# Editing a nanobody against glycine cleavage system protein H

The target, glycine cleavage system protein H from Antrihabitans: MATQNWLTVATSTNYFDVPLRISMMPVVAQQIGAVSAVDLPRVGSVVEAGAQCGVVVSAGESTGLYSPVTGRVTIVNDAVSSDPGLAAADPTGAGWLFAVLPSRG

The starting nanobody: QVQLVESGGGLVQPGGSLRLSCVDSRSISDYYDRNWYRQAPGKERELVAALSYYGGAYYADSVKGRFTISRDNAKNTVYLQMRDLKPEDTAVYYCNLIDLRDLDYNPWGQGTQVTVSS

In silico complex, binder last:
């Protein structure tokens, strides 16, 4: 059964470079209505791949956000906190959401 | 230049199933998001499903629960499994890649026809 999971890694480097910037998938950003709110993980917290780490509200509807990677959140994008619409308008540019330092094995 | 080749389309009765394939003709970065669109005559192209490298997936409301996107990295292939097909699913289906590290690089395939008719 397929599930909705809208986040991806939007970094200019391979997955071994840290920290990894997390964003909404660009094609999803083009499909959803205006984003009115985001609830993002806190700096210093740990996210787990596949686990819910936040919420996005668009067109009056809440959708869970699920982390694509496991690691510690190092940065949350203050621009998106101030203007949630950036998350969809420019997801891999100004609208990136948070950065994760991946856990190594 | 990347070449994408879709296959697996055809004529099917309502309620039937098809699996579309999209093969990338050259080996390129694993960091691509892979997408399926469709376009019916006289309508705008619409996103049907998307799959990120990291396992994220999107489905349009009209296909949720009936279509599944997946991939086989060893074959550089992305699939769209379509079940419980309806006449409104009739369209040309296109695959597309988006390179998350170079957003100007978003090649398209030439499309495969799916026709759902009794």
């Amino acid at each position: 059964m397929a599930t909705q999971n809208w986040l991806t890694v939007a970094t200019s480097t391979n997955y071994f470079d840290v920290p990894l910037r997390i964003s909404m998938m660009p094609v999803v950003a083009q499909q959803i209505g205006a984003v009115s709110a985001v609830d993002l993980p806190r700096v210093g917290s740990v996210v787990e791949a596949g686990a819910q780490c936040g919420v996005v509200v668009s067109a009056g509807e809440s959708t869970g956000l699920y982390s694509p990677v496991t690691g510690r959140v190092t940065i949350v994008n203050d621009a998106v906190s101030s203007d949630p619409g950036l998350a969809a308008a420019d997801p891999t540019g100004a609208g990136w959401l948070f950065a994760v330092l991946p856990s190594r094995g | 230049q990347v070449q994408l080749v879709e296959s697996g389309g055809g004529l099917v009765q309502p309620g039937g199933s098809l699996r579309l394939s999209c093969v990338d003709s050259r080996s390129i970065s694993d960091y691509y998001d892979r997408n399926w669109y469709r376009q019916a005559p006289g309508k705008e192209r619409e996103l049907v499903a998307a799959l990120s490298y990291y396992g994220g997936a999107y489905y349009a409301d009209s296909v949720k629960g009936r279509f599944t996107i997946s991939r086989d990295n060893a074959k550089n292939t992305v699939y769209l499994q379509m079940r419980d097909l309806k006449p409104e699913d009739t369209a040309v289906y296109y695959c597309n890649l988006i390179d998350l590290r170079d957003l100007d690089y978003n090649p398209w395939g030439q499309g495969t026809q799916v026709t759902v008719s009794s």

The site comprises the target's loop from Thr3 to Asn14, helical residues between Pro26 and Ile32, and neighbors including Met25, Pro68 and Thr92. Numbering runs sequentially along each chain, not by an antibody scheme. Every structure and change in binding here is predicted, not measured.

## Round 1

Does predicted binding rise after Tyr54Ile in the binder's CDR2? Yes, it rises. The starting design has no reliable pose, whereas Ile54 settles against target Thr8, Val9 and Pro68. A compact hydrophobic side chain probably fits there better than a ring. This variant becomes the current lead.

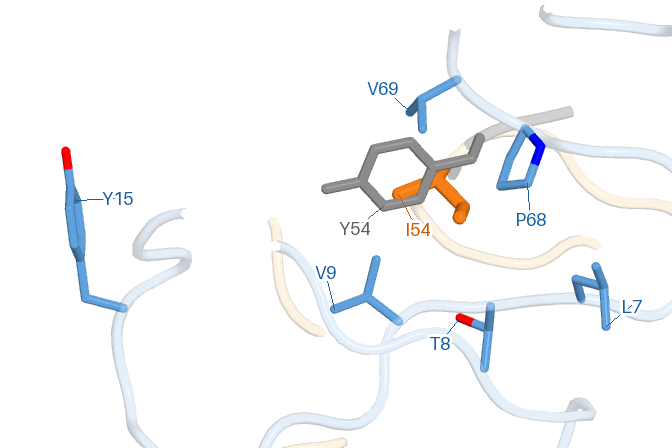
Tyr54Ile near target Thr8, Val9 and Pro68, with the old side chain gray, the new one orange and target residues blue. Here and below, any dashes link polar atoms that lie close in one sampled model; the text follows the consensus of the predictions, so the two can differ.

## Round 2

Judge Ser52Gly/Gly56Asp in CDR2: does predicted binding drop? Yes, sharply. Ser52 in the current lead hydrogen-bonds to the target's Leu7 backbone and rests on its Thr8 and Met25, while binder Gly56 grazes target Asn5, Leu7 and Met25. The variant has no dependable pose. Either the missing hydroxyl or the added charge could be responsible.

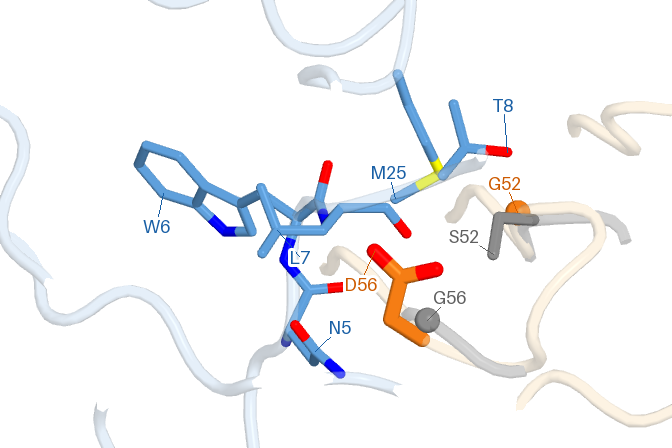
Ser52Gly/Gly56Asp overlaid on the lead's pose, near target Asn5, Leu7 and Met25.

## Round 3

Is the binder expected to attach better after Asp33Phe in CDR1? No, far less well. Asp33 hydrogen-bonds to target Thr8, which phenylalanine's ring cannot do, and the placement becomes uncertain. The position seems to need a small polar group.

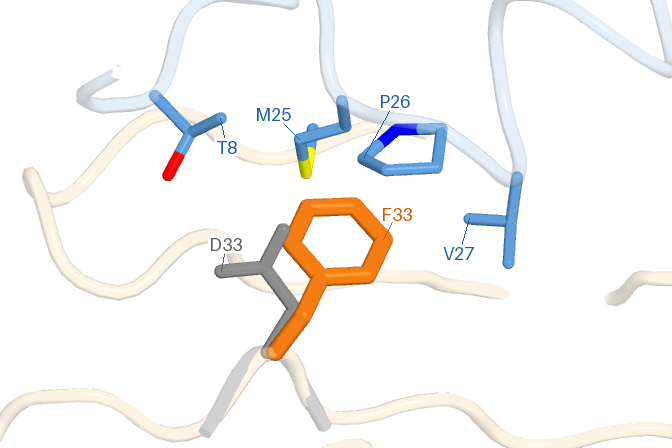
Asp33Phe overlaid on the lead's pose, near target Thr8 and Met25.

## Round 4

Does Leu100Met in CDR3 strengthen or weaken the modelled complex? It strengthens it greatly. Leu100 offers a backbone hydrogen bond to target Thr11. Met100 bonds with that residue backbone to backbone and also packs against target Ala10 and Pro26, perhaps because an unbranched chain fits more easily.

Elsewhere, the binder's framework Leu47 gains contact with target Val28 and a backbone hydrogen bond to target Gln31, and binder Tyr53 bonds to the target's Val9 backbone. The edit is carried forward.

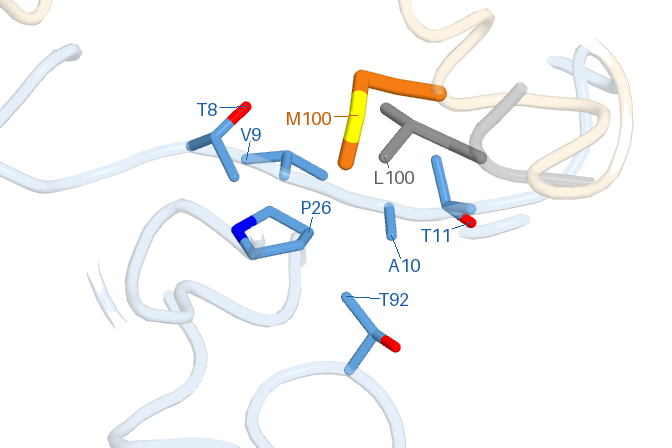
Leu100Met near target Ala10, Thr11 and Pro26.

## Round 5

Does predicted binding rise after Leu103Pro in CDR3? No, it falls steeply. Leu103 leans on target Thr92, but proline finds no lasting partner. Binder Met100 loses its contacts with target Ala10 and Thr11, and binder Tyr53 its bond to target Val9. Proline's rigid backbone may reshape the loop.

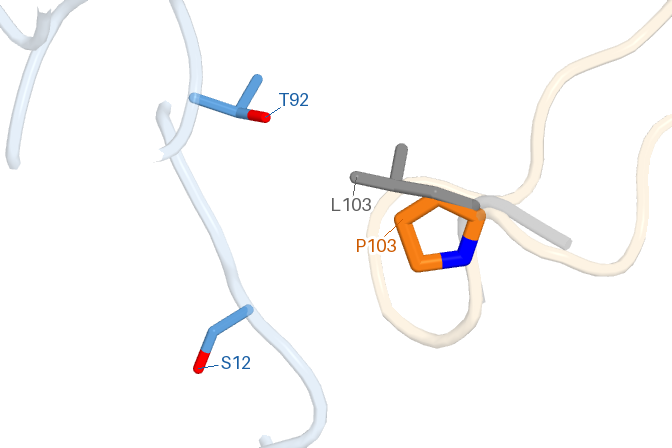
Leu103Pro near target Ser12 and Thr92.

## Round 6

Judge Arg101Asp in CDR3: does computed binding drop? Yes, by a lot. Both side chains only brush the target around Thr11 and Ser12, so local contacts do not explain it. The losses lie farther off, where binder Leu47 leaves target Val28 and Gln31, and binder Tyr53 loses its bond to target Val9.

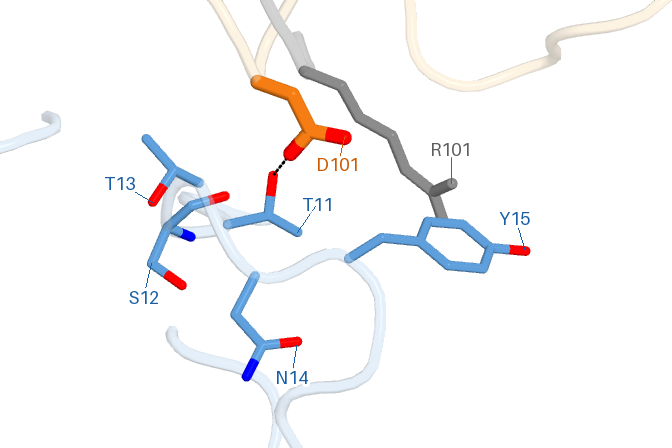
Arg101Asp near target Thr11, Ser12 and Asn14.

## Round 7

Would the binder be predicted to attach better with Ala50Lys/Gly56Ala in CDR2? No, much less well. Ala50 sits lightly against target Met25 and Val27, and the variant cannot be placed reliably. A long, charged lysine plausibly clashes with that nonpolar patch, although alanine at binder position 56 may also contribute.

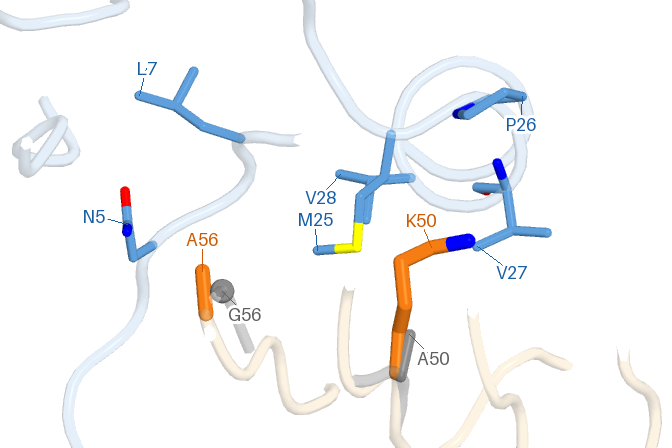
Ala50Lys/Gly56Ala overlaid on the lead's pose, near target Leu7, Met25 and Val27.

## Round 8

Does Ile54Trp in CDR2 strengthen or weaken the predicted complex? It weakens it considerably. Ile54 covers target Leu7, Thr8, Val9 and Pro68; tryptophan keeps the last two and reaches target Val69. Binder Tyr31 and Tyr58 gain packing, but binder Ser52 loses its bond to target Leu7, and binder Leu47 leaves target Val28. As with tyrosine, a large ring appears to fit poorly.

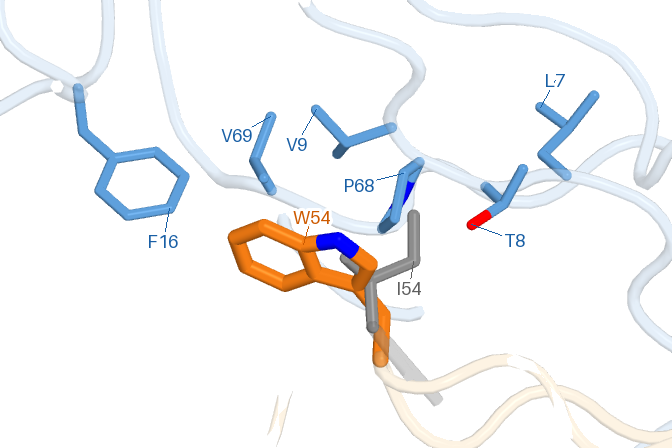
Ile54Trp near target Leu7, Val9, Pro68 and Val69.

## Round 9

Does modelled binding rise after Ala50Thr in CDR2? No, it falls a long way. Alanine's light contact with target Met25 and Val27 gives way to an uncertain pose. Since this edit comes alone, it suggests that the spot tolerates little extra bulk or polarity.

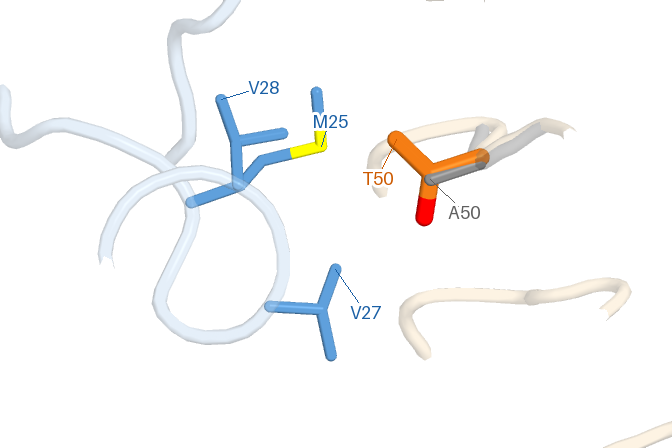
Ala50Thr overlaid on the lead's pose, near target Met25 and Val27.

## Round 10

Judge Ser52Thr/Gly56Ala in CDR2: does expected binding drop? Yes, heavily, and no trustworthy pose remains. Threonine retains the hydroxyl that serine offers the target's Leu7 backbone, but each edit adds a methyl group near target Met25. Crowding is plausible at either position.

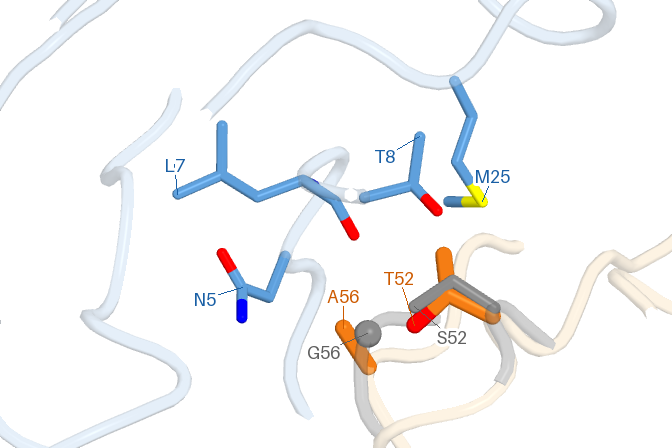
Ser52Thr/Gly56Ala overlaid on the lead's pose, near target Leu7, Thr8 and Met25.

## Round 11

Is attachment predicted to improve with Asp33Leu/Ala57Asp, in CDR1 and CDR2? No, it is far poorer, with no settled pose. Leucine cannot replace Asp33's hydrogen bond to target Thr8, which echoes round 3. Ala57 bonds backbone to backbone with target Asn5, and the effect of aspartate there cannot be separated out.

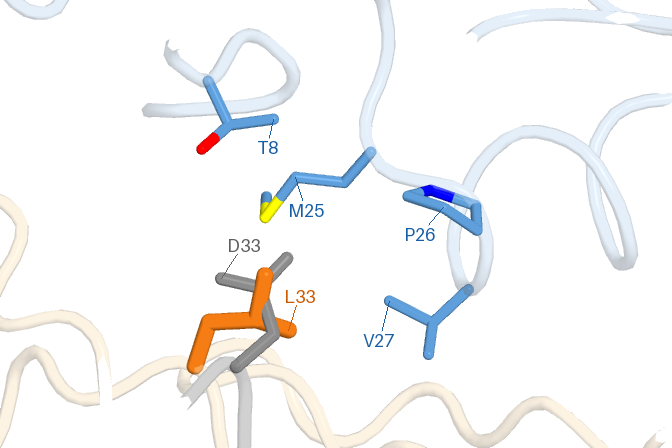
Asp33Leu near target Thr8, Met25 and Pro26.

## Round 12

Does Ile98Tyr in CDR3 strengthen or weaken the computed complex? It weakens it markedly. Ile98 just reaches target Val27, whereas tyrosine packs on both Pro26 and Val27 of the target. The contacts do not explain the decline, and more touching evidently need not mean a better fit.

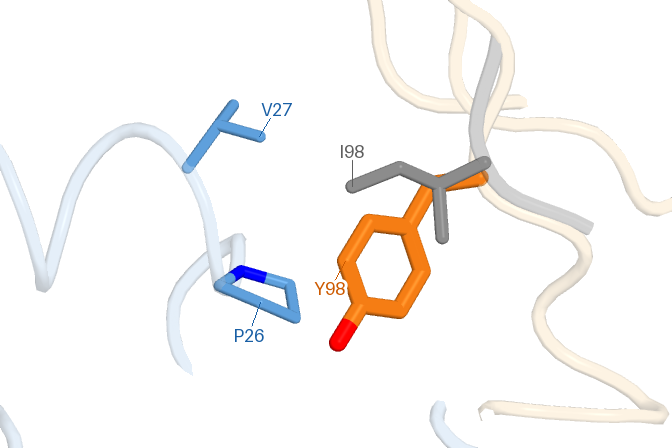
Ile98Tyr near target Pro26 and Val27.

## Round 13

Does predicted binding rise after Tyr53Trp/Ala57Ile in CDR2? Yes, it rises. Trp53 keeps tyrosine's packing and hydrogen bond at target Val9, and Ile57 keeps alanine's backbone bond with target Asn5. The gains appear in CDR3, where Met100 now packs on target Val9 and Arg101 on target Thr11. Neither edit can be credited alone, and both join the current lead.

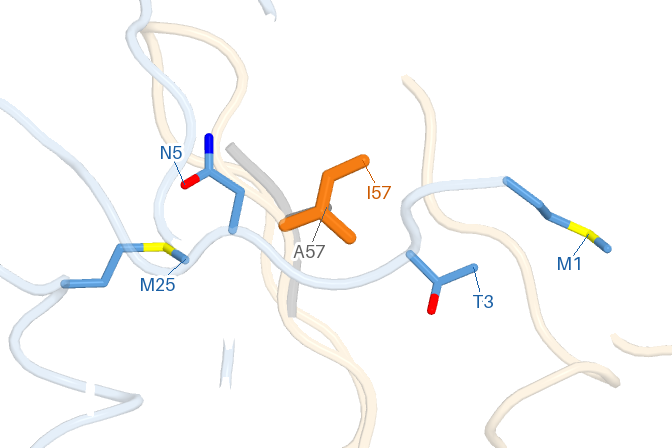
Ala57Ile near target Thr3, Asn5 and Met25.

## Round 14

Judge Tyr58Val in CDR2: does modelled binding drop? Yes, substantially. Both residues touch target Trp6 and Val28. Although binder Ile54 gains target Val69, binder Leu47 loses target Val28 and Gln31, and binder Ser52 loses its bond to target Leu7. The larger tyrosine probably braces this side of the interface.

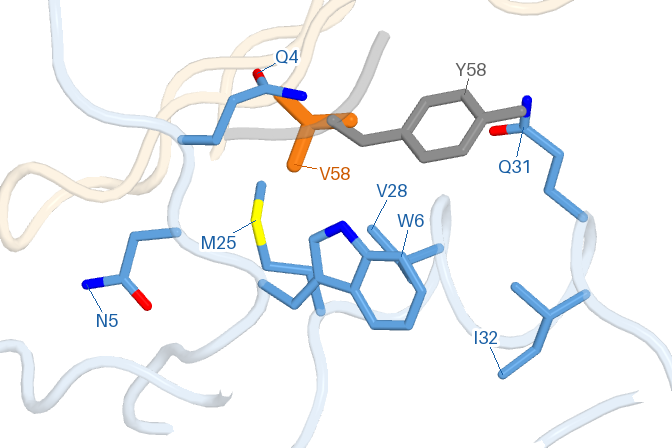
Tyr58Val near target Trp6, Val28 and Gln31.

## Round 15

Is the current lead expected to attach better with Arg101Asp in CDR3? No, about as before. Arginine's packing on target Thr11 and Asn14 is exchanged for a hydrogen bond to Thr11. Binder Tyr31 and Trp53 also reach that threonine, and binder Met100 gains a backbone bond with target Ser12. The contrast with round 6 suggests that this edit's effect depends on the surrounding residues. The current lead keeps arginine.

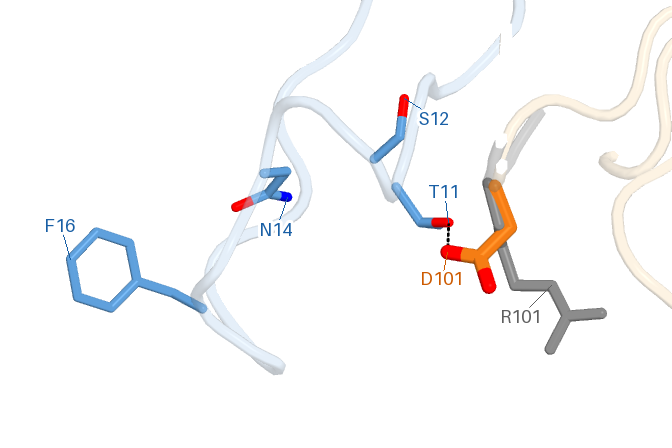
Arg101Asp near target Thr11, Ser12 and Asn14.

## Round 16

Does Met100Leu in CDR3 strengthen or weaken the predicted complex? It weakens it greatly. Leucine touches target Thr8 and Pro26 but gives up methionine's packing on target Val9 and Ala10 and the backbone bond with target Thr11. Binder Ile54 and Arg101 lose packing too. As in round 4, the unbranched chain seems to fit better.

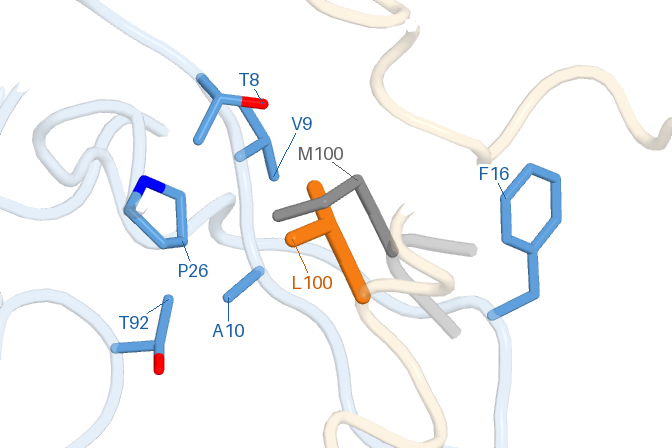
Met100Leu near target Thr8, Val9, Ala10 and Pro26.

## Round 17

Does computed binding rise after Gly56Asp/Ile98Val, in CDR2 and CDR3? No, it falls sharply, and the pose becomes unreliable. Gly56 skims target Asn5, Leu7 and Met25, and Ile98 skims target Val27. Every variant replacing this glycine fares badly, hinting at tight space, but each carries a second edit.

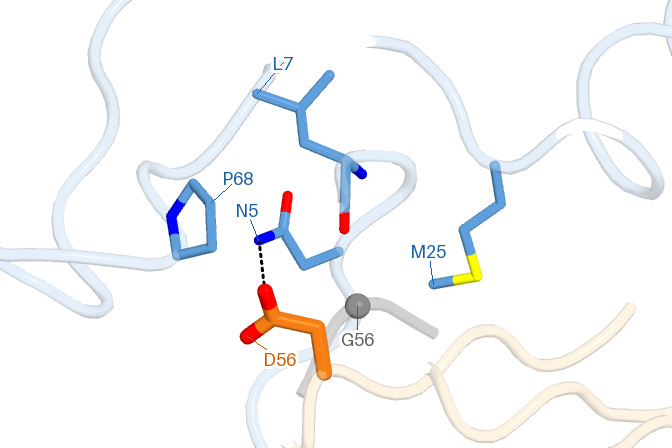
Gly56Asp near target Asn5, Leu7 and Met25.

## The resulting design

The best design comes from round 13 and carries Tyr53Trp/Tyr54Ile/Ala57Ile/Leu100Met. Its interface is modelled with confidence, and its predicted binding is far better than the start's.

Its sequence: QVQLVESGGGLVQPGGSLRLSCVDSRSISDYYDRNWYRQAPGKERELVAALSWIGGIYYADSVKGRFTISRDNAKNTVYLQMRDLKPEDTAVYYCNLIDMRDLDYNPWGQGTQVTVSS

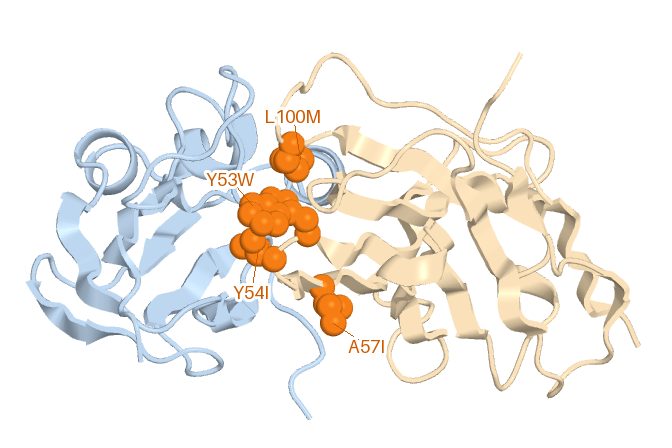
The final complex, with the target pale blue, the binder pale orange and side chains that differ from the start as orange spheres.

## What this target wants

The predictions favor a binder that follows the target's Gln4 to Thr11 stretch with hydrogen bonds, from the side chains of Asp33, Ser52 and Trp53 and the backbones of Ile57, Tyr59 and Met100. Hydrophobic packing surrounds these bonds. The models prefer compact Ile54 against target Leu7 to Val9 and Pro68, flexible Met100 against target Val9, Ala10 and Pro26, and aromatic Tyr58 against target Trp6 and Val28. Binder Leu47 covers the target helix, and binder Leu103 reaches target Thr92.

On the binder, the predictions argue against hydrophobic replacements at 33, anything larger than alanine at 50, large rings at 54 and 98, valine at 58, leucine at 100 and proline at 103. Keeping Ser52 and Gly56 looks prudent, although neither is tested alone.